# Editing an antibody Fv against an archaeal zinc ribbon protein

Our target was a putative zinc ribbon domain-containing protein from Archaea.

Target sequence: MEGNPCESCNRPMHSEKNHGGGFAGNPYCDFCTDGDGNLNSFEEIRKGMVDFAVSRDDIGTREAQEVANQHLRKMPAWRHLYEAE

Starting Fv, numbered sequentially along each chain: VH: QVQLVQSGAEVKKPGASVKVSCRASGYDFTQQFLSWVRQAPGQGLEWMGWIWTKNGKTDYSQKLQGRVTMTTDTSTNTVYMELRTLQSDDTAVYYCAREGRSETKSTDNDGEVVWGQGTTVTVSS VL: DVVMTQSPLSLPVTLGQPASISCRSSQSTEKYGGLNSLNWFQQGPGQSPRRLIYKVSNRVSGVPDRFSGSGSGTDFTLKISRVEAEDVGVYYCMQKQFYSFTFGGGTKVEIK

Predicted complex (target, then binder):
């Protein structure tokens, strides 16, 4: 019923177009992938998430960075990077 | 002065489409997050979707997915919302709203959401 | 989507008396990056909505201090310490999941 969450950012993918590259088998969403459906770098994803939160969530950059890190450390694609740090 | 000015009222038949515009002024259009919200007569507020003017990315409510498209025109600082395959229960006032804060305007009113004046769309069967 | 349930649906109040509006979410609003994005909006008759409260308890600049928000998890409250005639209208809670938003059904505040 609900769309599968993106394994990079947790965005629900309700339709084929929400998947990277338009391919429903892609575990990553179109926001987190390039035009070919390949996952963007961690730094690109984090920066995009910070910019998004500043634009939407009534918070400044500093708080947005903390929120982004707390979110991404829970994501299948990225949690290994936080364990090594 | 931050303003959102919407296009005028529309009367449509079932099955038609409507495209409502929302023109922004008084802030950096490319750094803003805009939502569309509608309200049927005597009913509550219903979120329809958002568009991020930075890159044109959108996400829509699950109810409206497939029928709604939001776009931007940066040359005119305008956001558009198009709703297709109209039915009578799409009769509503449609609002655009700016959300969030801009890092480039540290003196913006904290927490304020700027609303357009609303656009009445009537779908008569 | 997260469903937001408000109570009461209609709230008649005597001028100068307190009012309290409840909002319950179908799941915690705290799970998205640790941010609690619960908002309250007010809509007067014939007017566009305006935001009163964001992040559960922060008043928007210019909102009178008789309005306060509180809560956590799934249960949230908007209080008006002394209702004034200008407070008549419909009040909505709204949550912002990471990528989708939902409004509560609304609470109509009237002077009795």
């Amino acid at each position: 019923m609900e769309g599968n969450p993106c394994e990079s950012c947790n965005r629900p993918m309700h339709s084929e177009k929400n998947h990277g590259g338009g391919f429903a088998g892609n575990p990553y969403c179109d926001f987190c992938t390039d035009g070919d459906g390949n996952l963007n770098s961690f730094e690109e994803i984090r920066k995009g998430m910070v910019d998004f939160a500043v634009s939407r969530d009534d918070i400044g950059t500093r708080e947005a960075q903390e929120v982004a890190n707390q979110h991404l450390r829970k994501m299948p694609a990225w949690r290994h990077l936080y364990e090594a740090e | 002065q931050v303003q959102l000015v919407q296009s005028g009222a529309e009367v449509k038949k079932p099955g038609a489409s409507v495209k409502v515009s929302c023109r922004a002024s008084g802030y950096d259009f490319t750094q803003q997050f805009l939502s569309w919200v509608r309200q049927a007569p005597g009913q509550g507020l219903e979120w329809m979707g958002w568009i991020w003017t930075k890159n044109g990315k959108t996400d829509y409510s699950q109810k409206l997915q497939g029928r709604v498209t939001m776009t931007t025109d940066t040359s005119t600082n305008t956001v558009y919302m198009e709703l297709r395959t109209l039915q009578s229960d799409d009769t509503a006032v449609y609002y655009c709203a700016r959300e969030g804060r801009s890092e480039t305007k540290s003196t913006d009113n904290d927490g304020e959401v700027v609303w357009g004046q609303g656009t009445t769309v009537t779908v008569s069967s | 989507d997260v469903v937001m349930t408000q109570s009461p649906l209609s709230l008649p109040v005597t001028l100068g008396q307190p009012a309290s509006i409840s909002c319950r979410s179908s799941q915690s609003t705290e799970k998205y990056g640790g941010l609690n994005s619960l908002n309250w909006f007010q809509q007067g008759p014939g007017q566009s909505p305006r935001r009163l409260i964001y992040k559960v308890s922060n008043r928007v600049s210019g909102v009178p201090d008789r309005f306060s928000g509180s809560g956590s998890g799934t249960d949230f409250t908007l209080k008006i310490s002394r209702v004034e005639a200008e407070d008549v209208g419909v009040y909505y809670c709204m949550q912002k999941q990471f990528y989708s938003f939902t409004f509560g059904g609304g609470t109509k505040v009237e002077i009795k």

Every structure and outcome here came from prediction, and none from measurement.

## Light p.Gly33Tyr

The predicted verdict on light p.Gly33Tyr was essentially unchanged binding. In CDR-L1, glycine had grazed target Gln70, while tyrosine leaned against target His71. The added ring brought no evident benefit, so the starting design stayed.

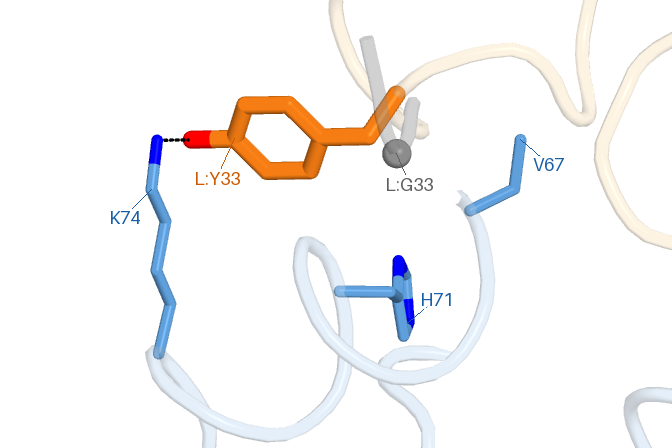
Light p.Gly33Tyr, with the old residue gray, the new one orange, and target Val67, His71 and Lys74 blue. Each close-up shows one of several predicted models, with close polar atoms joined by dashes; the text follows the consensus of the predictions, so the two can differ.

## Heavy p.Lys54Ile

The heavy p.Lys54Ile edit was about neutral for predicted binding and was not kept. This CDR-H2 lysine had formed a salt bridge with target Asp51 while sitting near target Lys47. Isoleucine made no lasting contact, so perhaps losing an attraction and a repulsion evened out.

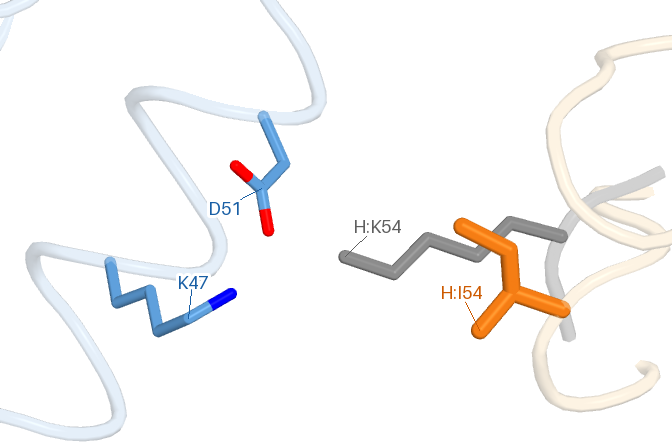
Heavy p.Lys54Ile beside target Lys47 and Asp51.

## Light p.Leu35Phe

When the binder carried light p.Leu35Phe, its predicted affinity rose. In CDR-L1, leucine had rested against target Asp57, Ile59 and Val67. The binder repositioned, and phenylalanine settled among target Met49, Phe52, Ala53, Val67, Ala68 and His71, its backbone hydrogen-bonding to target Arg56.

That largely hydrophobic, helical patch plausibly suited a bigger nonpolar ring, enough to outweigh a lost salt bridge between light Arg51 and target Asp58. This became the best design so far.

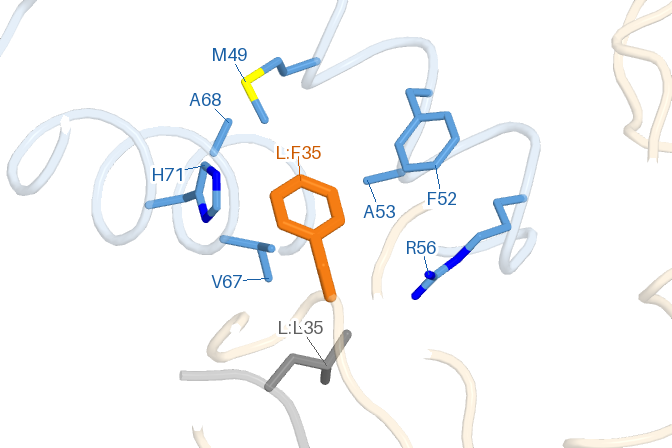
Light p.Leu35Phe among target Met49, Phe52, Val67 and His71, with the old binder overlaid on the new pose.

## Heavy p.Gln31Lys

Once heavy p.Gln31Lys was introduced, the Fv became a weaker predicted binder, and the edit was dropped. Both CDR-H1 residues hydrogen-bonded to target Ser55 through their backbone. The cost may have been indirect, since the binder moved and heavy Trp52 lost hold of that serine.

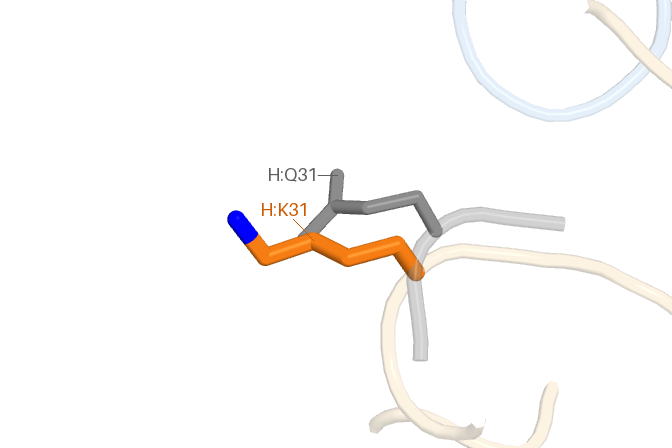
Heavy p.Gln31Lys, with no target residue near enough to draw.

## Heavy p.Trp52Tyr, p.Lys57Leu and p.Asp108Asn

With heavy p.Trp52Tyr, p.Lys57Leu and p.Asp108Asn, the binder was expected to bind far less tightly. Tryptophan had covered target Asp51, Phe52 and Ser55, hydrogen-bonding to the serine; tyrosine only skimmed that surface. Leucine preserved lysine's contact with target Phe31, but asparagine lost aspartate's hydrogen bond to the target Gly60 backbone. The binder also moved, so blame could not be apportioned. None was kept.

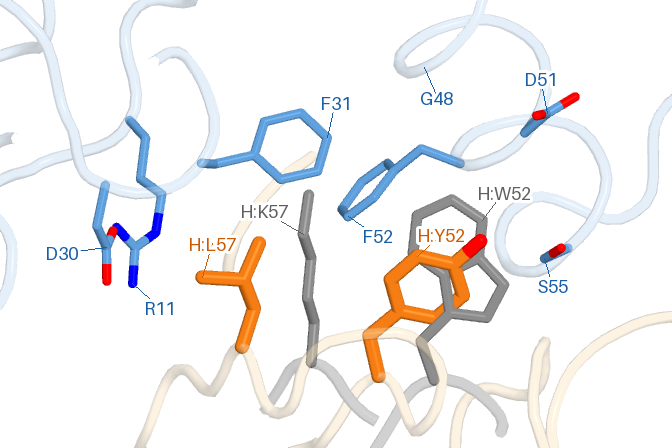
Heavy p.Trp52Tyr and p.Lys57Leu near target Phe31, Asp51, Phe52 and Ser55.

## Heavy p.Lys57Arg and p.Thr58Ser, light p.Gln97Leu

The variant with heavy p.Lys57Arg and p.Thr58Ser plus light p.Gln97Leu was a stronger predicted hit than the best design so far. In CDR-H2, arginine stayed against target Phe31 and added a hydrogen bond to its backbone. Serine, like threonine, only brushed that residue, and light position 97 had no stable contact either way. Arginine's extra hydrogen-bond donors may have helped, but no variant isolated that edit. All three went forward.

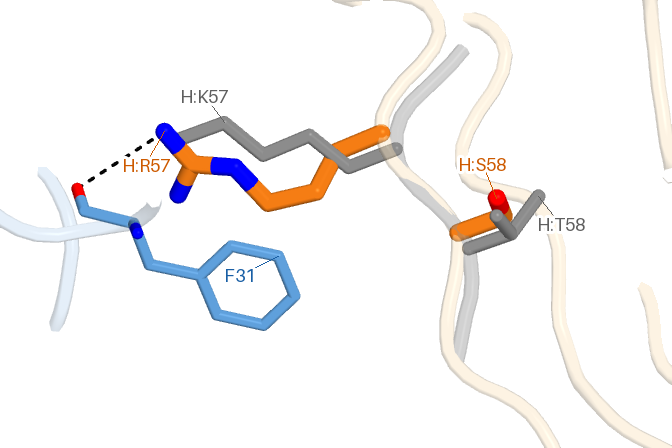
Heavy p.Lys57Arg and p.Thr58Ser beside target Phe31.

## Heavy p.Phe33Met and p.Lys54His, light p.Gly34Lys

The computed verdict on heavy p.Phe33Met and p.Lys54His with light p.Gly34Lys was greatly reduced binding. In CDR-H1, methionine retained target Phe52 but traded target Arg56 for Ser55. Histidine lost the salt bridge to target Asp51, while the new lysine formed one with target Glu66. The binder shifted, the edits' effects could not be separated, and all were discarded.

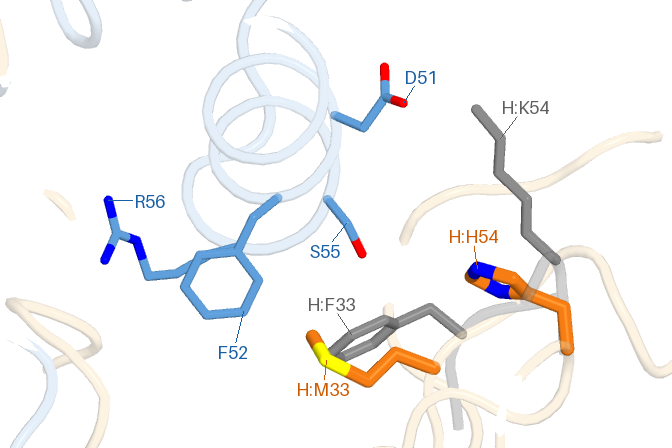
Heavy p.Phe33Met and p.Lys54His near target Asp51, Phe52, Ser55 and Arg56.

## Heavy p.Arg101Gly and p.Gly111Arg, light p.Tyr99Trp

Together, heavy p.Arg101Gly and p.Gly111Arg and light p.Tyr99Trp hurt predicted binding and were left behind. In CDR-H3, position 101 remained marginal, while the new arginine pressed against target Asp58. In CDR-L3, tryptophan kept target Arg11 and Phe52, gaining Cys9 and Pro12 but losing Phe31. Added bulk at either site may have forced the accompanying change of pose.

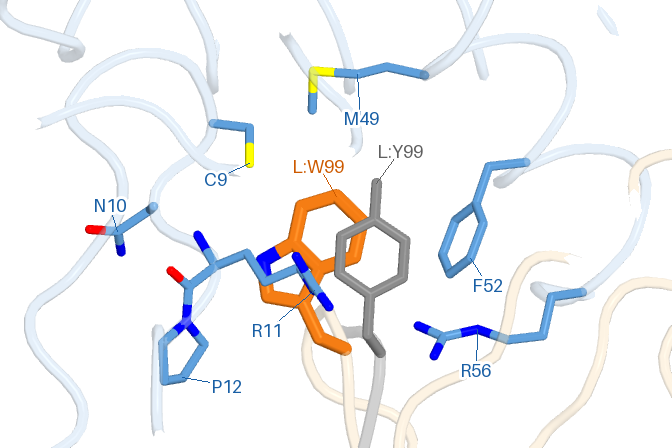
Light p.Tyr99Trp near target Cys9, Arg11, Pro12 and Phe52.

## Light p.Gly34Pro

When the binder carried light p.Gly34Pro, its modelled affinity held roughly steady. Glycine had scarcely reached target Arg56 and Val67; proline met target His71. Nearby, light Tyr32 let go of target Asn10, possibly offsetting the gain. The best design so far stood.

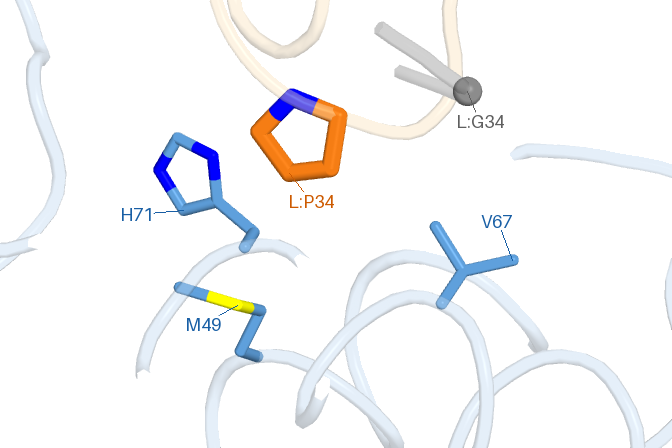
Light p.Gly34Pro near target Met49, Val67 and His71, with the old binder overlaid on the new pose.

## Heavy p.Trp50Asn

Once heavy p.Trp50Asn was introduced, the Fv became a much weaker predicted binder. This CDR-H2 tryptophan had spanned target Phe31 and Phe52. Small, polar asparagine held neither, and the binder moved. Those rings apparently needed a broad hydrophobic partner, and tryptophan stayed.

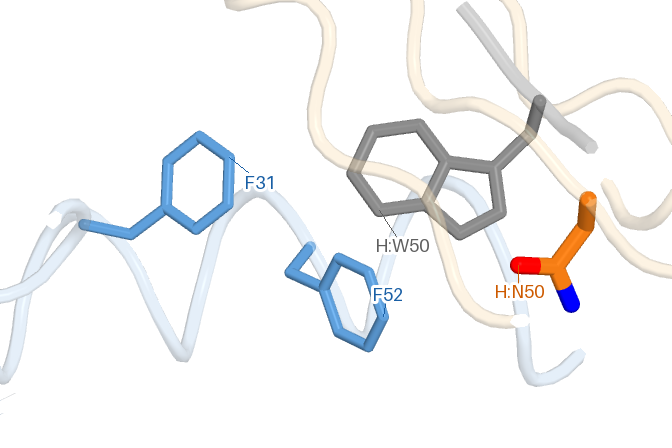
Heavy p.Trp50Asn beside target Phe31 and Phe52.

## Heavy p.Trp52Asp and p.Arg57Met, light p.Phe35Tyr

With heavy p.Trp52Asp and p.Arg57Met plus light p.Phe35Tyr, binding was expected to be far looser. Aspartate gave up tryptophan's contacts with target Asp51, Phe52 and Ser55, and methionine lost the hydrogen bond to target Phe31. In an altered pose, tyrosine lay against target Asp57, Ile59 and Val67, hydrogen-bonding to the first. Its hydroxyl may have suited the hydrophobic patch poorly, though any of these edits could have contributed. None survived.

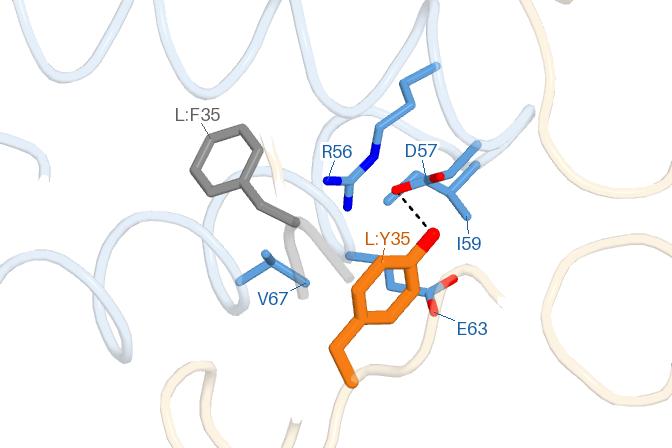
Light p.Phe35Tyr near target Asp57, Ile59 and Val67, with the old binder overlaid on the new pose.

## Heavy p.Asn109Tyr

The variant with heavy p.Asn109Tyr was a far weaker predicted hit than the best design so far, and was set aside. In CDR-H3, asparagine had hardly reached target Asp58, whereas tyrosine lay against it and hydrogen-bonded. But the binder shifted, separating heavy Asp59 from target Phe31 and light Tyr32 from target Asn10. The local gain seemingly cost more elsewhere.

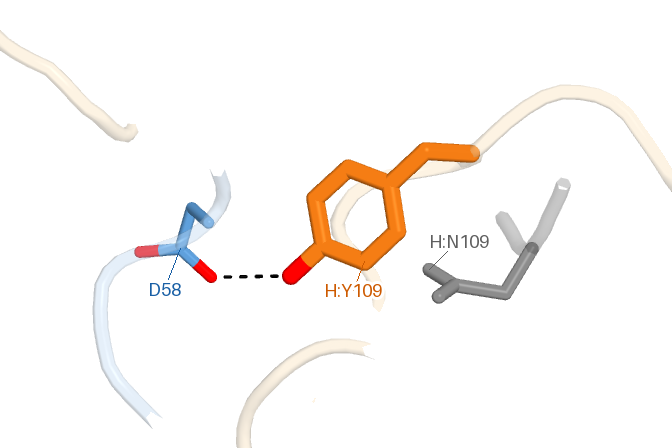
Heavy p.Asn109Tyr beside target Asp58.

## Light p.Phe98Leu

The predicted verdict on light p.Phe98Leu was improved binding, and it was carried forward. In CDR-L3, leucine kept the backbone hydrogen bond to target Arg56 but shed phenylalanine's contacts with target Cys9, Arg11 and Met49. Light Lys55 lost both a repulsion from target Arg56 and a salt bridge to target Asp57. These contacts did not readily explain the improvement.

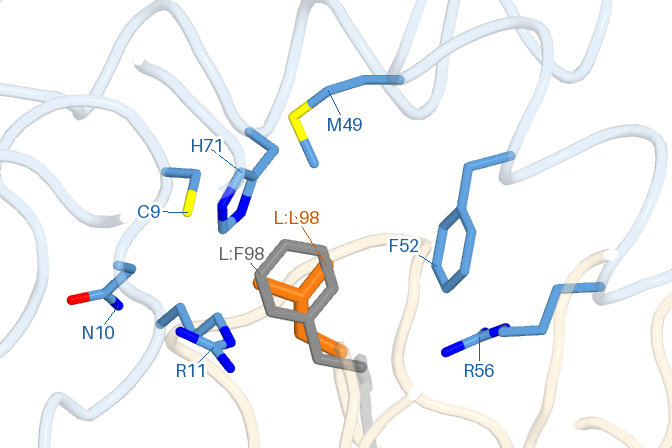
Light p.Phe98Leu near target Cys9, Arg11, Met49 and Arg56.

## Heavy p.Ser58Asp, light p.Lys31Arg and p.Phe35Leu

Combining heavy p.Ser58Asp with light p.Lys31Arg and p.Phe35Leu hurt modelled binding, so none was retained. The first two positions made faint contact at most, before or after. Leucine returned to target Asp57, Ile59 and Val67, abandoning most of the hydrophobic patch. That fitted the earlier preference for phenylalanine, without clearing the other edits.

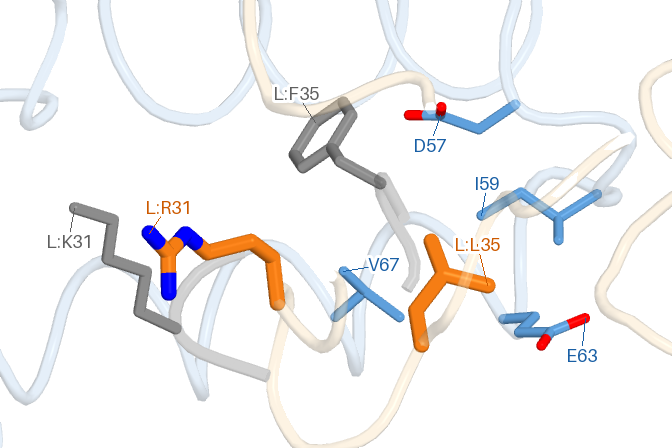
Light p.Phe35Leu and p.Lys31Arg with target Asp57, Ile59 and Val67, the old binder overlaid on the new pose.

## Light p.Lys55Thr

When the binder carried light p.Lys55Thr, its predicted affinity fell sharply. This CDR-L2 lysine had formed a salt bridge with target Glu63; threonine merely grazed target Asp58. The binder moved, and light Phe35 lost target Met49. The long, charged side chain may have steadied the pose, and it stayed.

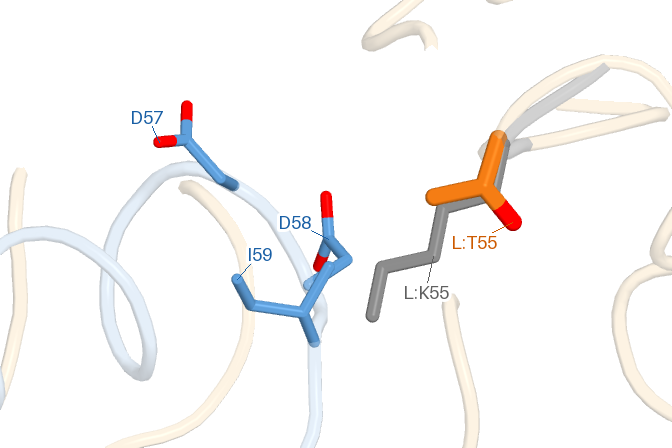
Light p.Lys55Thr near target Asp57, Asp58 and Ile59, with the old binder overlaid on the new pose.

## Light p.Lys96Glu

Once light p.Lys96Glu was introduced, the Fv became a far weaker computed binder. In CDR-L3, lysine had paired with target Asp57 and hydrogen-bonded to the backbone of target Arg56, despite that arginine's positive charge. Glutamate gained a salt bridge to the arginine but lost the backbone bond and faced the aspartate's negative charge. That was apparently a poor trade, and lysine remained.

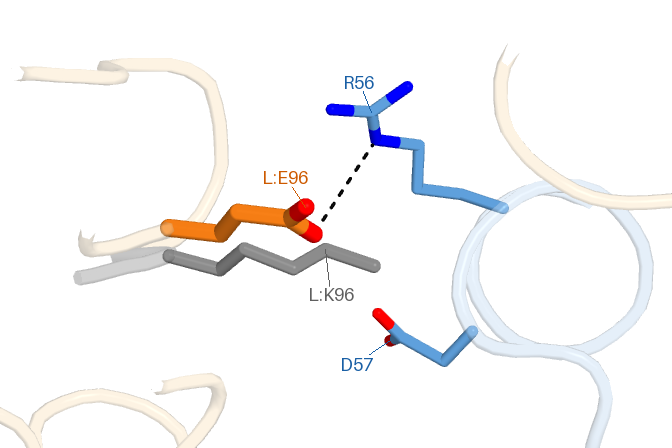
Light p.Lys96Glu beside target Arg56 and Asp57.

## Light p.Tyr99Leu

With light p.Tyr99Leu, the binder was expected to bind less tightly. Leucine held on to target Arg11 and Phe52 but lost target Phe31, as did heavy Asp59. Tyrosine's longer, flat side chain probably spanned this surface better, and it was retained.

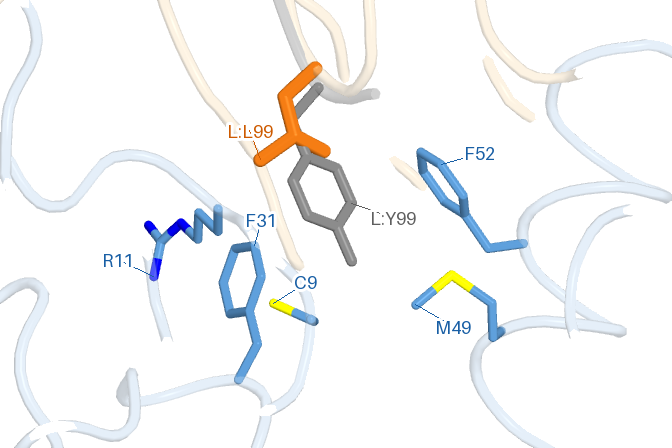
Light p.Tyr99Leu near target Arg11, Phe31 and Phe52.

## Heavy p.Trp52Met

The variant with heavy p.Trp52Met was predicted to be a comparable hit to the best design so far, and did not replace it. Methionine still covered target Asp51, Phe52 and Ser55, without the hydrogen bond to the serine. That suggested coverage mattered more here than the bond or the ring.

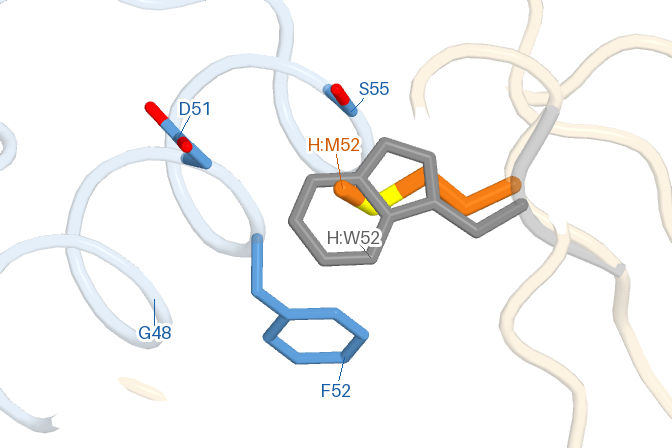
Heavy p.Trp52Met beside target Asp51, Phe52 and Ser55.

## What this target wanted from a binder

The overall best design carried heavy p.Lys57Arg and p.Thr58Ser with light p.Leu35Phe, p.Gln97Leu and p.Phe98Leu. It was predicted to bind far better than the start, with a confidently modelled interface.

Final sequence: VH: QVQLVQSGAEVKKPGASVKVSCRASGYDFTQQFLSWVRQAPGQGLEWMGWIWTKNGRSDYSQKLQGRVTMTTDTSTNTVYMELRTLQSDDTAVYYCAREGRSETKSTDNDGEVVWGQGTTVTVSS VL: DVVMTQSPLSLPVTLGQPASISCRSSQSTEKYGGFNSLNWFQQGPGQSPRRLIYKVSNRVSGVPDRFSGSGSGTDFTLKISRVEAEDVGVYYCMQKLLYSFTFGGGTKVEIK

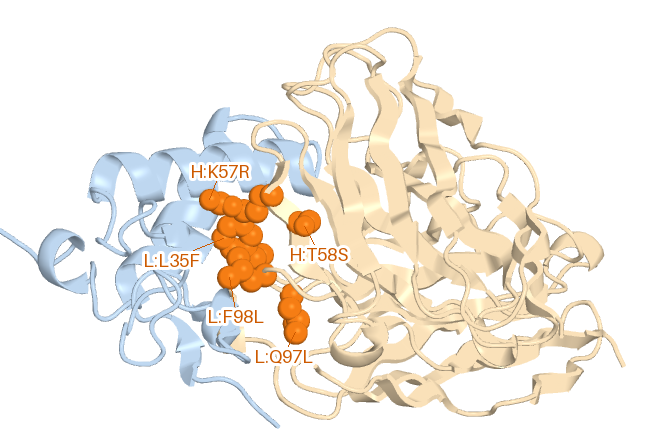
The whole final complex, with the target pale blue, the binder pale orange, and side chains differing from the start as orange spheres.

So what did the predictions favor? First came hydrophobic cover around target Phe31 and Phe52: phenylalanine at light 35, tryptophan at heavy 50 and tyrosine at light 99. Heavy 52 accepted tryptophan or methionine, while light 98 did better with leucine than phenylalanine.

Second came well-placed positive charges, with light Lys55 facing target Glu63 and light Lys96 facing target Asp57, alongside light-chain backbone hydrogen bonds to target Arg56. Heavy Arg57 and Phe33 also belonged to this interface, though neither was tested alone.

The predictions argued against removing or reversing those lysine charges, putting a small polar residue at heavy 50, or adding CDR-H3 bulk against target Asp58. An extra contact was no assurance of better predicted binding, especially when established ones were lost.